# Reviewing a nanobody interface with a CheW-like domain

This site on a gammaproteobacterial CheW-like domain-containing protein posed a problem of mixed chemistry. Its strands and loops placed hydrophobic side chains beside charges and exposed backbone, so a binder had to cover nonpolar surface without leaving buried polar groups unpaired.

Target sequence: MRSMRRSEPGVQESQAWRLTLGEGVQAAVSERELVHLVETPALLTVPTCPYFCQWVLVWHERLLPTIDLAAWLQGAPTAHGDRTLAGIVAYQSAPDAMPDYGALLLTKIPERLRVTDDQACELPDHPGGWRELAWSCFRQGEATLPILDLPHLFSQGLPNR

Starting nanobody (VHH) sequence: EVQLLESGGGEVQPGGSLRLSCAASGFTISDYEMSWYRQAPGKQREWVSYINELGFTWYAESVKGRFTISRDNAKNTLYLQMSSLRAEDTAVYYCAKIKIVISGGSQGQTPYVWGQGTLVTVKP

Co-folded model of the target and the binder:
Amino acid sequence: MRSMRRSEPGVQESQAWRLTLGEGVQAAVSERELVHLVETPALLTVPTCPYFCQWVLVWHERLLPTIDLAAWLQGAPTAHGDRTLAGIVAYQSAPDAMPDYGALLLTKIPERLRVTDDQACELPDHPGGWRELAWSCFRQGEATLPILDLPHLFSQGLPNR
Amino acid sequence: EVQLLESGGGEVQPGGSLRLSCAASGFTISDYEMSWYRQAPGKQREWVSYINELGFTWYAESVKGRFTISRDNAKNTLYLQMSSLRAEDTAVYYCAKIKIVISGGSQGQTPYVWGQGTLVTVKP
Repeated sequence: MRSMRRSEPGVQESQAWRLTLGEGVQAAVSERELVHLVETPALLTVPTCPYFCQWVLVWHERLLPTIDLAAWLQGAPTAHGDRTLAGIVAYQSAPDAMPDYGALLLTKIPERLRVTDDQACELPDHPGGWRELAWSCFRQGEATLPILDLPHLFSQGLPNR
Repeated sequence: EVQLLESGGGEVQPGGSLRLSCAASGFTISDYEMSWYRQAPGKQREWVSYINELGFTWYAESVKGRFTISRDNAKNTLYLQMSSLRAEDTAVYYCAKIKIVISGGSQGQTPYVWGQGTLVTVKP
């Protein structure tokens, strides 16, 4: 008599957000890393900053560093007219540190995703530069979604391209 | 004037529980990021837990699963529910109002208003 089999133990399921950073540019963050979405963000230009991080975002009396990751990946500024959306992200630089905040420019409303450990894959080769932005990647159908390294992006800074 | 007043500390046996309170005045607690810190004798003050204005919570790894931060907006009060207490949890506990600072190419957070602290002693 065949016994009832249980689902394979050890397969972990996590919630994530799919972020659309620009045309054809998508990445993911964990569910708790996206804290808020700001439409028509109040952006202040910061002189002397590189083209991909020229702004701070005014949010609840705070000034948040703001990064245009699509611009960084293409090595050149993007069109400003399409930048009407920003995601406020939170991350911990260390296990025993309070979270810090930053902002990412987006072009679409983020979408919730469910991911499992068996979806892991290698970072895409194109566009180049994902190894500077992401610590891992997972497969979503035929597409791959890099998982952003938020502490690296906001704490250590990105080199110019 | 912004003030924070902690209470609820005391002596407890290992494995026991305590609830700390932090009464805030001079501002609306739910509009701000708030944290608990602690300082054991001879050590630097260390972060314990954090809650933002949207209700998201974070914990230091050493207390995760044992401590819960919360607030009561009607009473303008922050709480720290502590359970499964250990000898290493003995410290003066402080609540703090947090601000975000931006410096160079990085940002950080810093406490800028503190309470007087409340002592928690877990007997060996």

Every structure and binding effect described here was computed rather than measured. Numbering is sequential along each chain and follows no antibody scheme. All mutations were in the binder, and each variant was made from the running best, initially the starting design.

In the starting model, the binder's CDR2 lay across target V35, W59 and the stretch from A90 to Y101. CDR1 and CDR3 both reached target R62, while framework W47 rested against target D96, A97 and M98.

## Around target H60 and R62

The first variant was E33L + Q107M + G108R. E33 had formed a salt bridge with target R62, Q107 had grazed target L63, L64 and D100, and G108 had just reached D100. In silico, the combination lowered affinity sharply. No reliable pose emerged. Losing the salt bridge or crowding the glycine position could have been responsible, but the effects could not be separated.

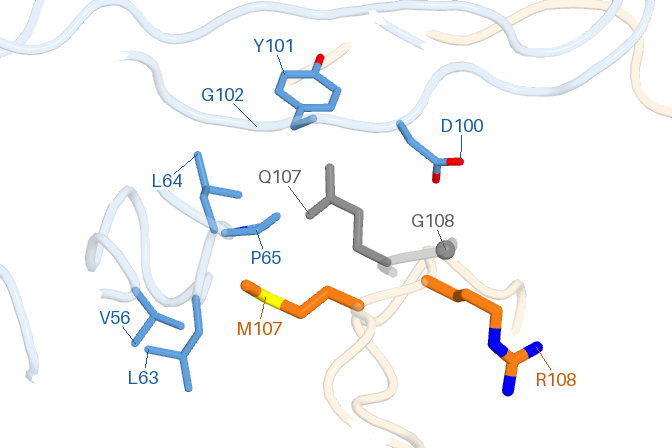
Q107M and G108R near target L63, L64, D100 and Y101, with old side chains gray, new ones orange and target residues blue. In every panel, a dashed line is a polar contact in that particular model; some don't hold up in repeat predictions, and the text doesn't count them.

E53D shortened a CDR2 side chain that had also formed a salt bridge with target R62. The computed call was far better, and this variant became the running best. D53 hydrogen-bonded to target H60 instead. The shorter acid probably suited the distance to that histidine, leaving binder E33 available to pair with the arginine.

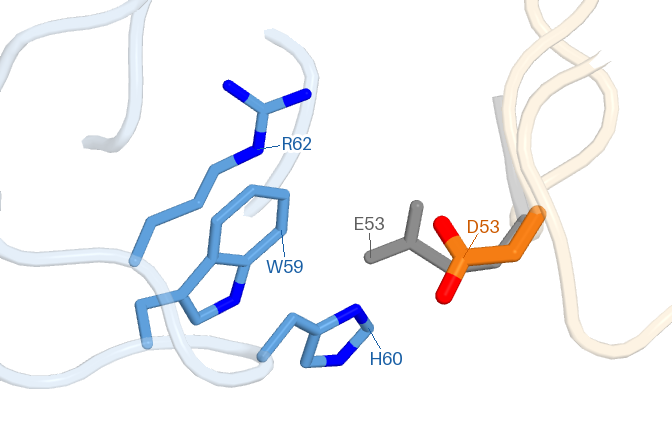
E53D beside target W59, H60 and R62.

## The CDR2 aromatics and the neighboring CDR3 contacts

F56W + W58Q + Q107K altered both loops. F56 had leaned on target V35, and W58 had covered target R32, A90, Y91, Q92 and P99. Q107 had lain against target R62 and bonded to the L63 backbone. With these mutations in place, predicted binding was much weaker than for the running best. The complex could not be modelled with confidence, so the loss of the broad tryptophan surface was only one possible cause.

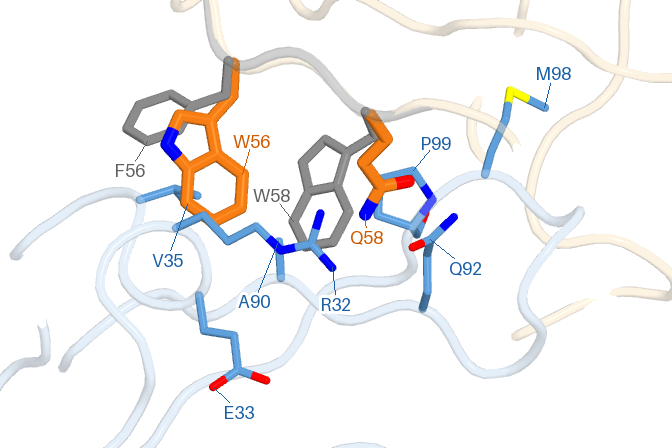
F56W and W58Q laid onto the earlier design's pose, near target R32, V35, A90, Q92 and P99.

Q107W alone replaced the glutamine that met target R62 and the L63 backbone. In the prediction, this form performed far worse than the running best. W107 kept the backbone bond and lay against target L64, but binder W58 lost target Y91 and the binder Y59 backbone lost its bond to target Q92. Those changes across the interface suggested that the bulky ring shifted the binder's seating.

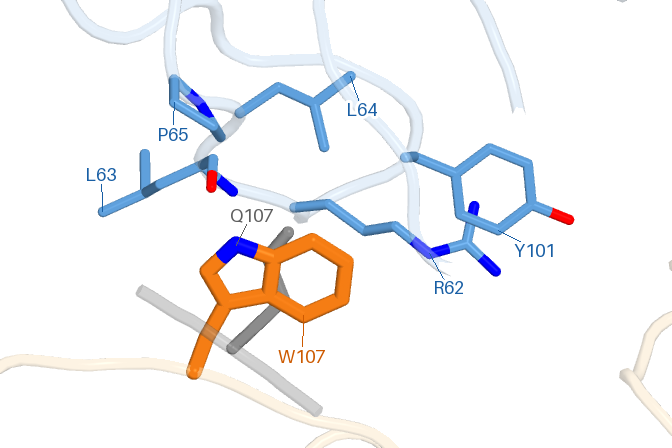
Q107W among target R62, L63, L64, P65 and Y101.

Y50S removed a ring that had covered target M98 and P99 and hydrogen-bonded to target Y101. It was predicted to be highly unfavorable for binding. No dependable pose was obtained, but serine was presumably too short to supply either the nonpolar cover or a hydroxyl in the same place.

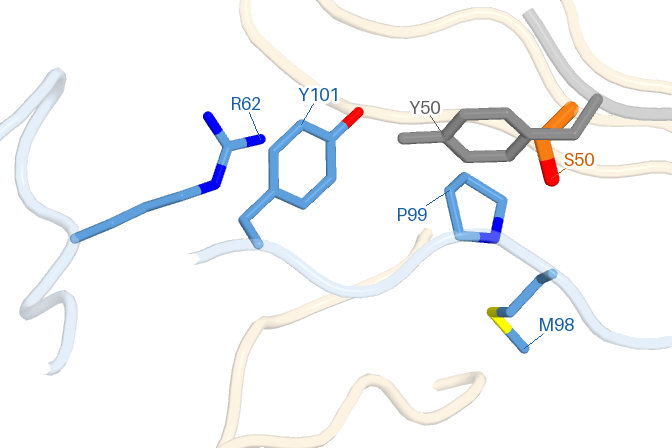
Y50S near target R62, M98, P99 and Y101.

I100V trimmed a methyl group from a CDR3 residue resting on target R62. Its modelled consequence for complex formation was a gain, and it was carried forward with E53D. V100 still met the arginine, while binder W58 exchanged target Y91 for V35. A smaller side chain may have eased the fit, although the local contacts did not explain the gain.

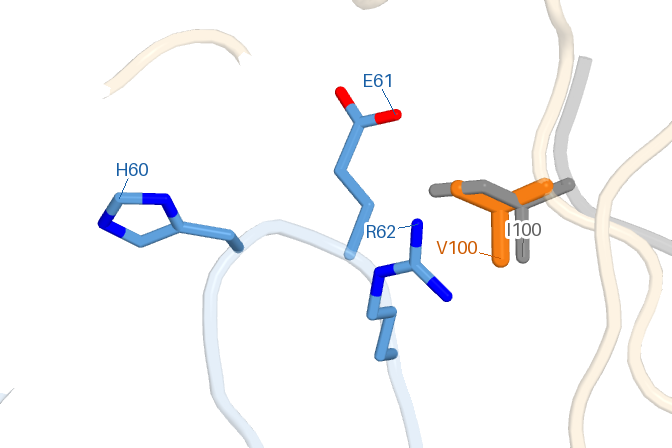
I100V beside target H60, E61 and R62.

## The CDR2 edge at target V35, H36 and H60

F56W, now by itself, enlarged the ring lying on target V35. In silico, it reduced affinity greatly. W56 still touched that valine, but binder L54 lost target H36 and binder Q109 lost target M98. The indole seemed to disturb other packing without finding a new partner.

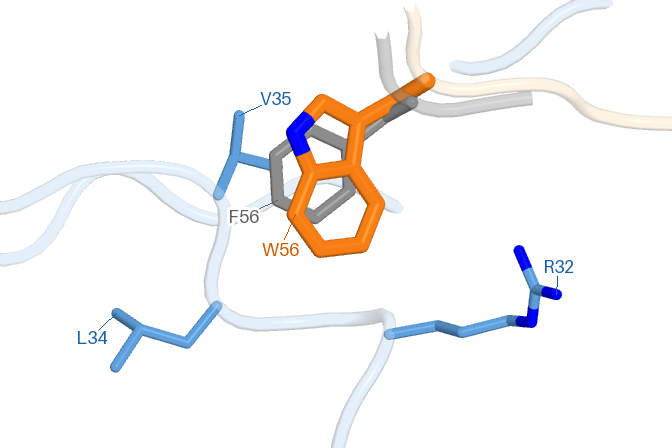
F56W near target R32, L34 and V35.

L54H put a polar ring where leucine had nestled against target H36, W59 and H60. The predicted verdict was far worse. H54 contacted only H60, to which it hydrogen-bonded, and binder D53 lost its own bond to that residue. The contacts of binder E61 with target P95 and of binder V100 with target R62 also disappeared. Histidine probably gave up useful hydrophobic packing while competing for its neighbor's partner.

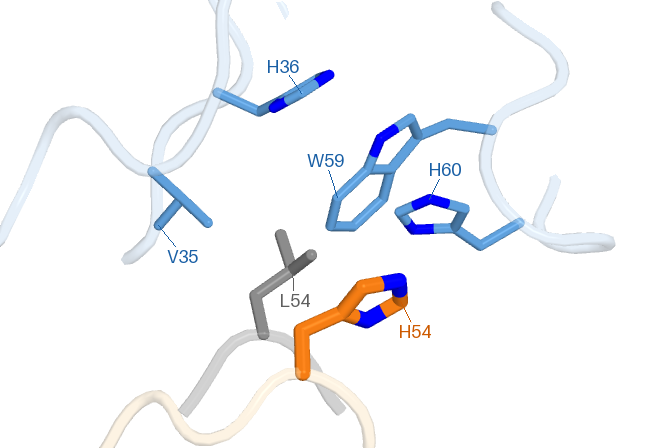
L54H among target V35, H36, W59 and H60.

D53E + V100I + Q109N restored two starting residues and shortened an amide. D53 had bonded to target H60, V100 had met target R62, and Q109 had touched target M98 while bonding to the P99 backbone. With all three in place, computed binding was much weaker than for the running best. I100 and N109 preserved their predecessors' contacts, but E53 only brushed target H36. Despite new contacts elsewhere, binder N52 lost target Y101 and binder L54 moved from target H36 and W59 to V35, suggesting a poorer CDR2 fit.

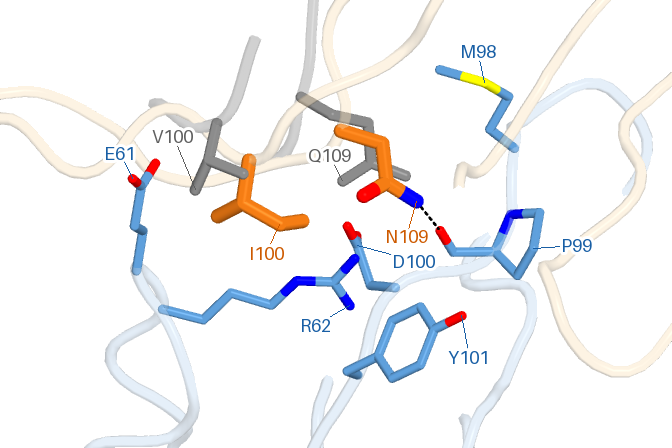
Q109N and V100I near target E61, R62, M98 and P99.

D53E alone lengthened the acid bonded to target H60. This form was predicted to perform worse than the running best. E53 scarcely reached the histidine, binder W58 shifted from target V35 toward R32 and Y91, and binder K64 approached the likewise positive target R32. With the charge at position 53 unchanged, the result supported side-chain length as the reason aspartate fitted better.

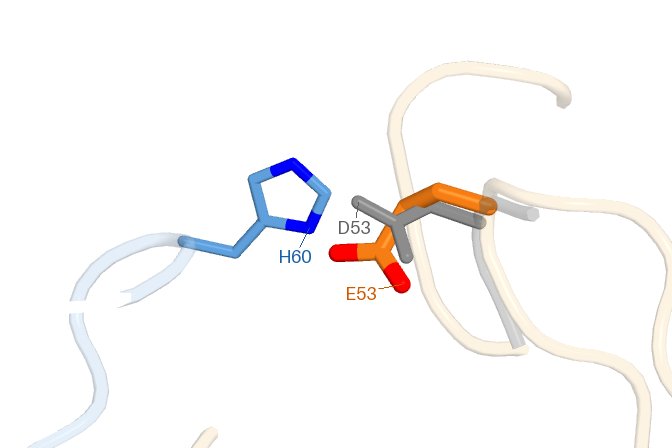
D53E beside target H60.

N52W + D53N + W58Q replaced the hydrogen-bond partners of target Y101 and H60, respectively, and the ring spanning target V35, A90, Q92 and P99. The set was computed to be strongly unfavorable for binding. It yielded no trustworthy pose. Added bulk, lost charge and reduced aromatic surface could each have contributed.

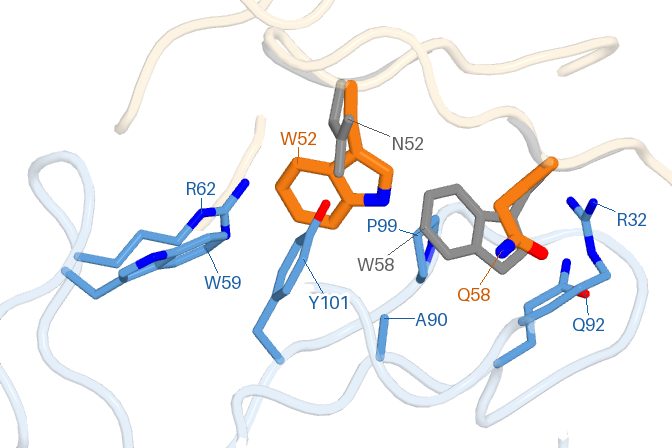
W58Q and N52W laid onto the earlier design's pose, near target W59, R62, A90, Q92, P99 and Y101.

## CDR3 between target R62 and Y101

I98L + V100P + Q107N changed residues that had met target M98, R62 and the Y101 backbone, respectively. The predicted effect on complex formation was a gain, and all three entered the running best. L98 stayed on target M98, P100 touched target E61 and R62, and N107 lay against target L64 while bonding backbone to backbone with Y101. The binder G108 backbone also gained bonds to target R62 and D100. Together, the mutations may have shaped the loop for main-chain bonding, though none could be credited individually.

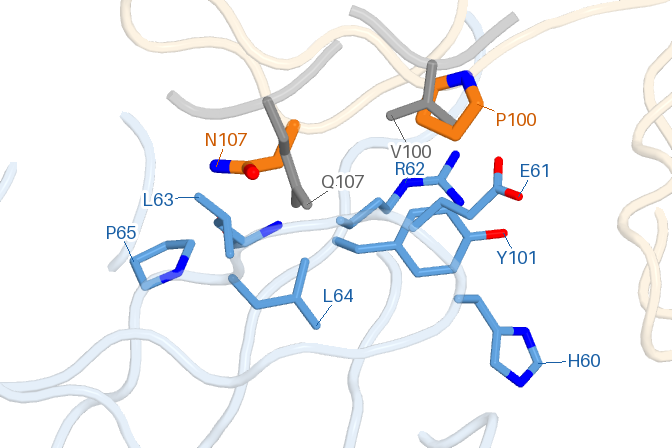
Q107N and V100P near target E61, R62, L64 and Y101.

G108V added a branched side chain to the glycine whose backbone bonded to target R62 and D100. In silico, affinity fell steeply. V108 held no stable target contact, and although some contacts formed elsewhere, binder L98, P100 and N107 lost their packing against target M98, R62 and L64, respectively. The loop probably depended on the small size or backbone freedom of glycine.

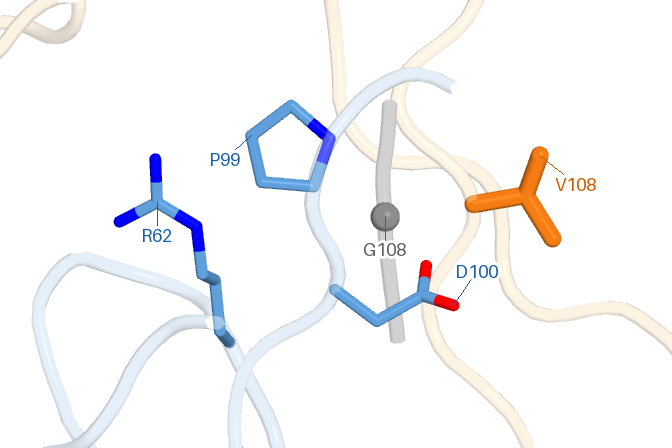
G108V near target R62, P99 and D100.

## The target's Q92–D100 stretch and the interface rim

Y59F removed the hydroxyl from a residue that had only skimmed target Q92 and P95. The computed call was no real difference, and tyrosine was retained. F59 made the same glancing contacts, suggesting that the hydroxyl contributed little.

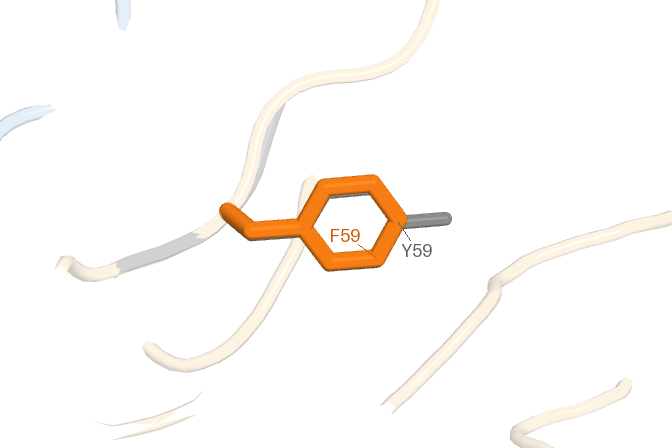
Y59F, with no target residue near enough to be drawn.

I102V shortened a CDR3 side chain in marginal contact with target E61 and L63. With it in place, predicted binding was about the same as for the running best, which was kept. V102 had no persistent target partner, while binder N107 picked up target P65. The missing methyl group had apparently mattered little at this edge.

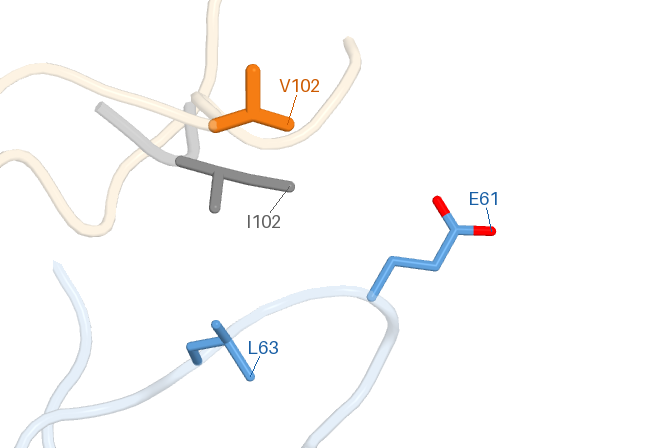
I102V near target E61 and L63.

W58V put a small aliphatic residue in place of the indole covering target V35, A90, Q92 and P99. The modelled variant performed far worse than the running best. V58 reached only Q92 and P99. Binder F56 took up target A90, but the backbones of binder T57 and E61 lost their bonds to target R32 and D96. Hydrophobicity alone seemed insufficient without the breadth of the ring.

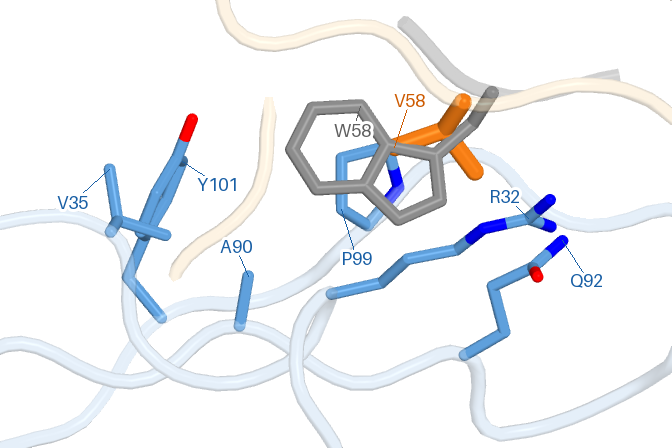
W58V among target R32, V35, A90, Q92 and P99.

S106R introduced a positive charge where serine had lightly touched target D100. It was predicted to be neutral for binding and was not carried forward. R106 lay against the aspartate and formed a salt bridge, but binder G108 lost its backbone bond to the same residue. The new interaction may simply have offset the lost one.

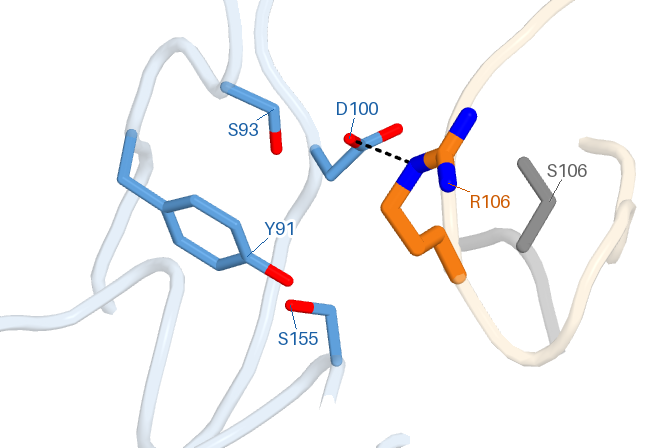
S106R near target Y91, S93, D100 and S155.

## The interface as a whole

The best design overall carried E53D + I98L + I100P + Q107N relative to the start. It was predicted to bind far better than the starting design, and its interface was modelled with confidence.

Final sequence: EVQLLESGGGEVQPGGSLRLSCAASGFTISDYEMSWYRQAPGKQREWVSYINDLGFTWYAESVKGRFTISRDNAKNTLYLQMSSLRAEDTAVYYCAKLKPVISGGSNGQTPYVWGQGTLVTVKP

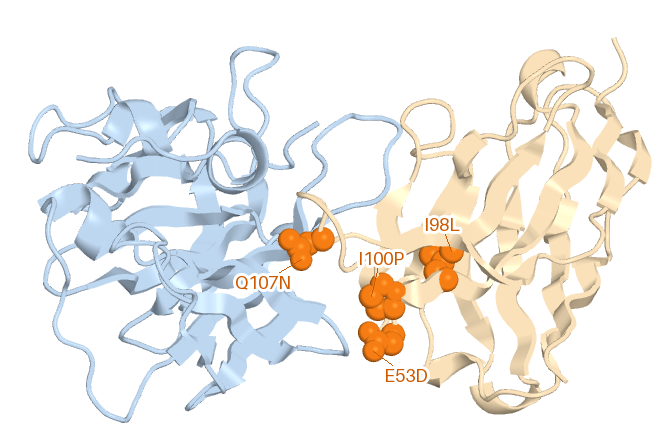
The final complex, with the target pale blue, the binder pale orange and side chains that differ from the start shown as orange spheres.

The predictions favored a closely fitted hydrophobic face in CDR2: tyrosine at binder position 50 against target M98, P99 and Y101, leucine at 54 against target H36, W59 and H60, phenylalanine at 56 on target V35, and tryptophan at 58 spanning target V35, A90, Q92 and P99. Beside that face, they preferred the short acid D53 for target H60. Binder E33 and N52 supplied polar contacts with target R62 and Y101, and binder W47 covered target D96 to M98, although none of these was varied alone.

In CDR3, the models favored L98, P100 and N107 as a set, with glycine at 108 for close backbone bonding and Q109 retained against target M98 and P99. Binder positions 59, 102 and 106 tolerated the mutations tried without benefit, even when a salt bridge formed. The changes to avoid, on these predictions, were shrinking the binder's aromatics at 50 or 58, lengthening the acid at 53, putting histidine at 54, and adding bulk at 56, 107 or 108.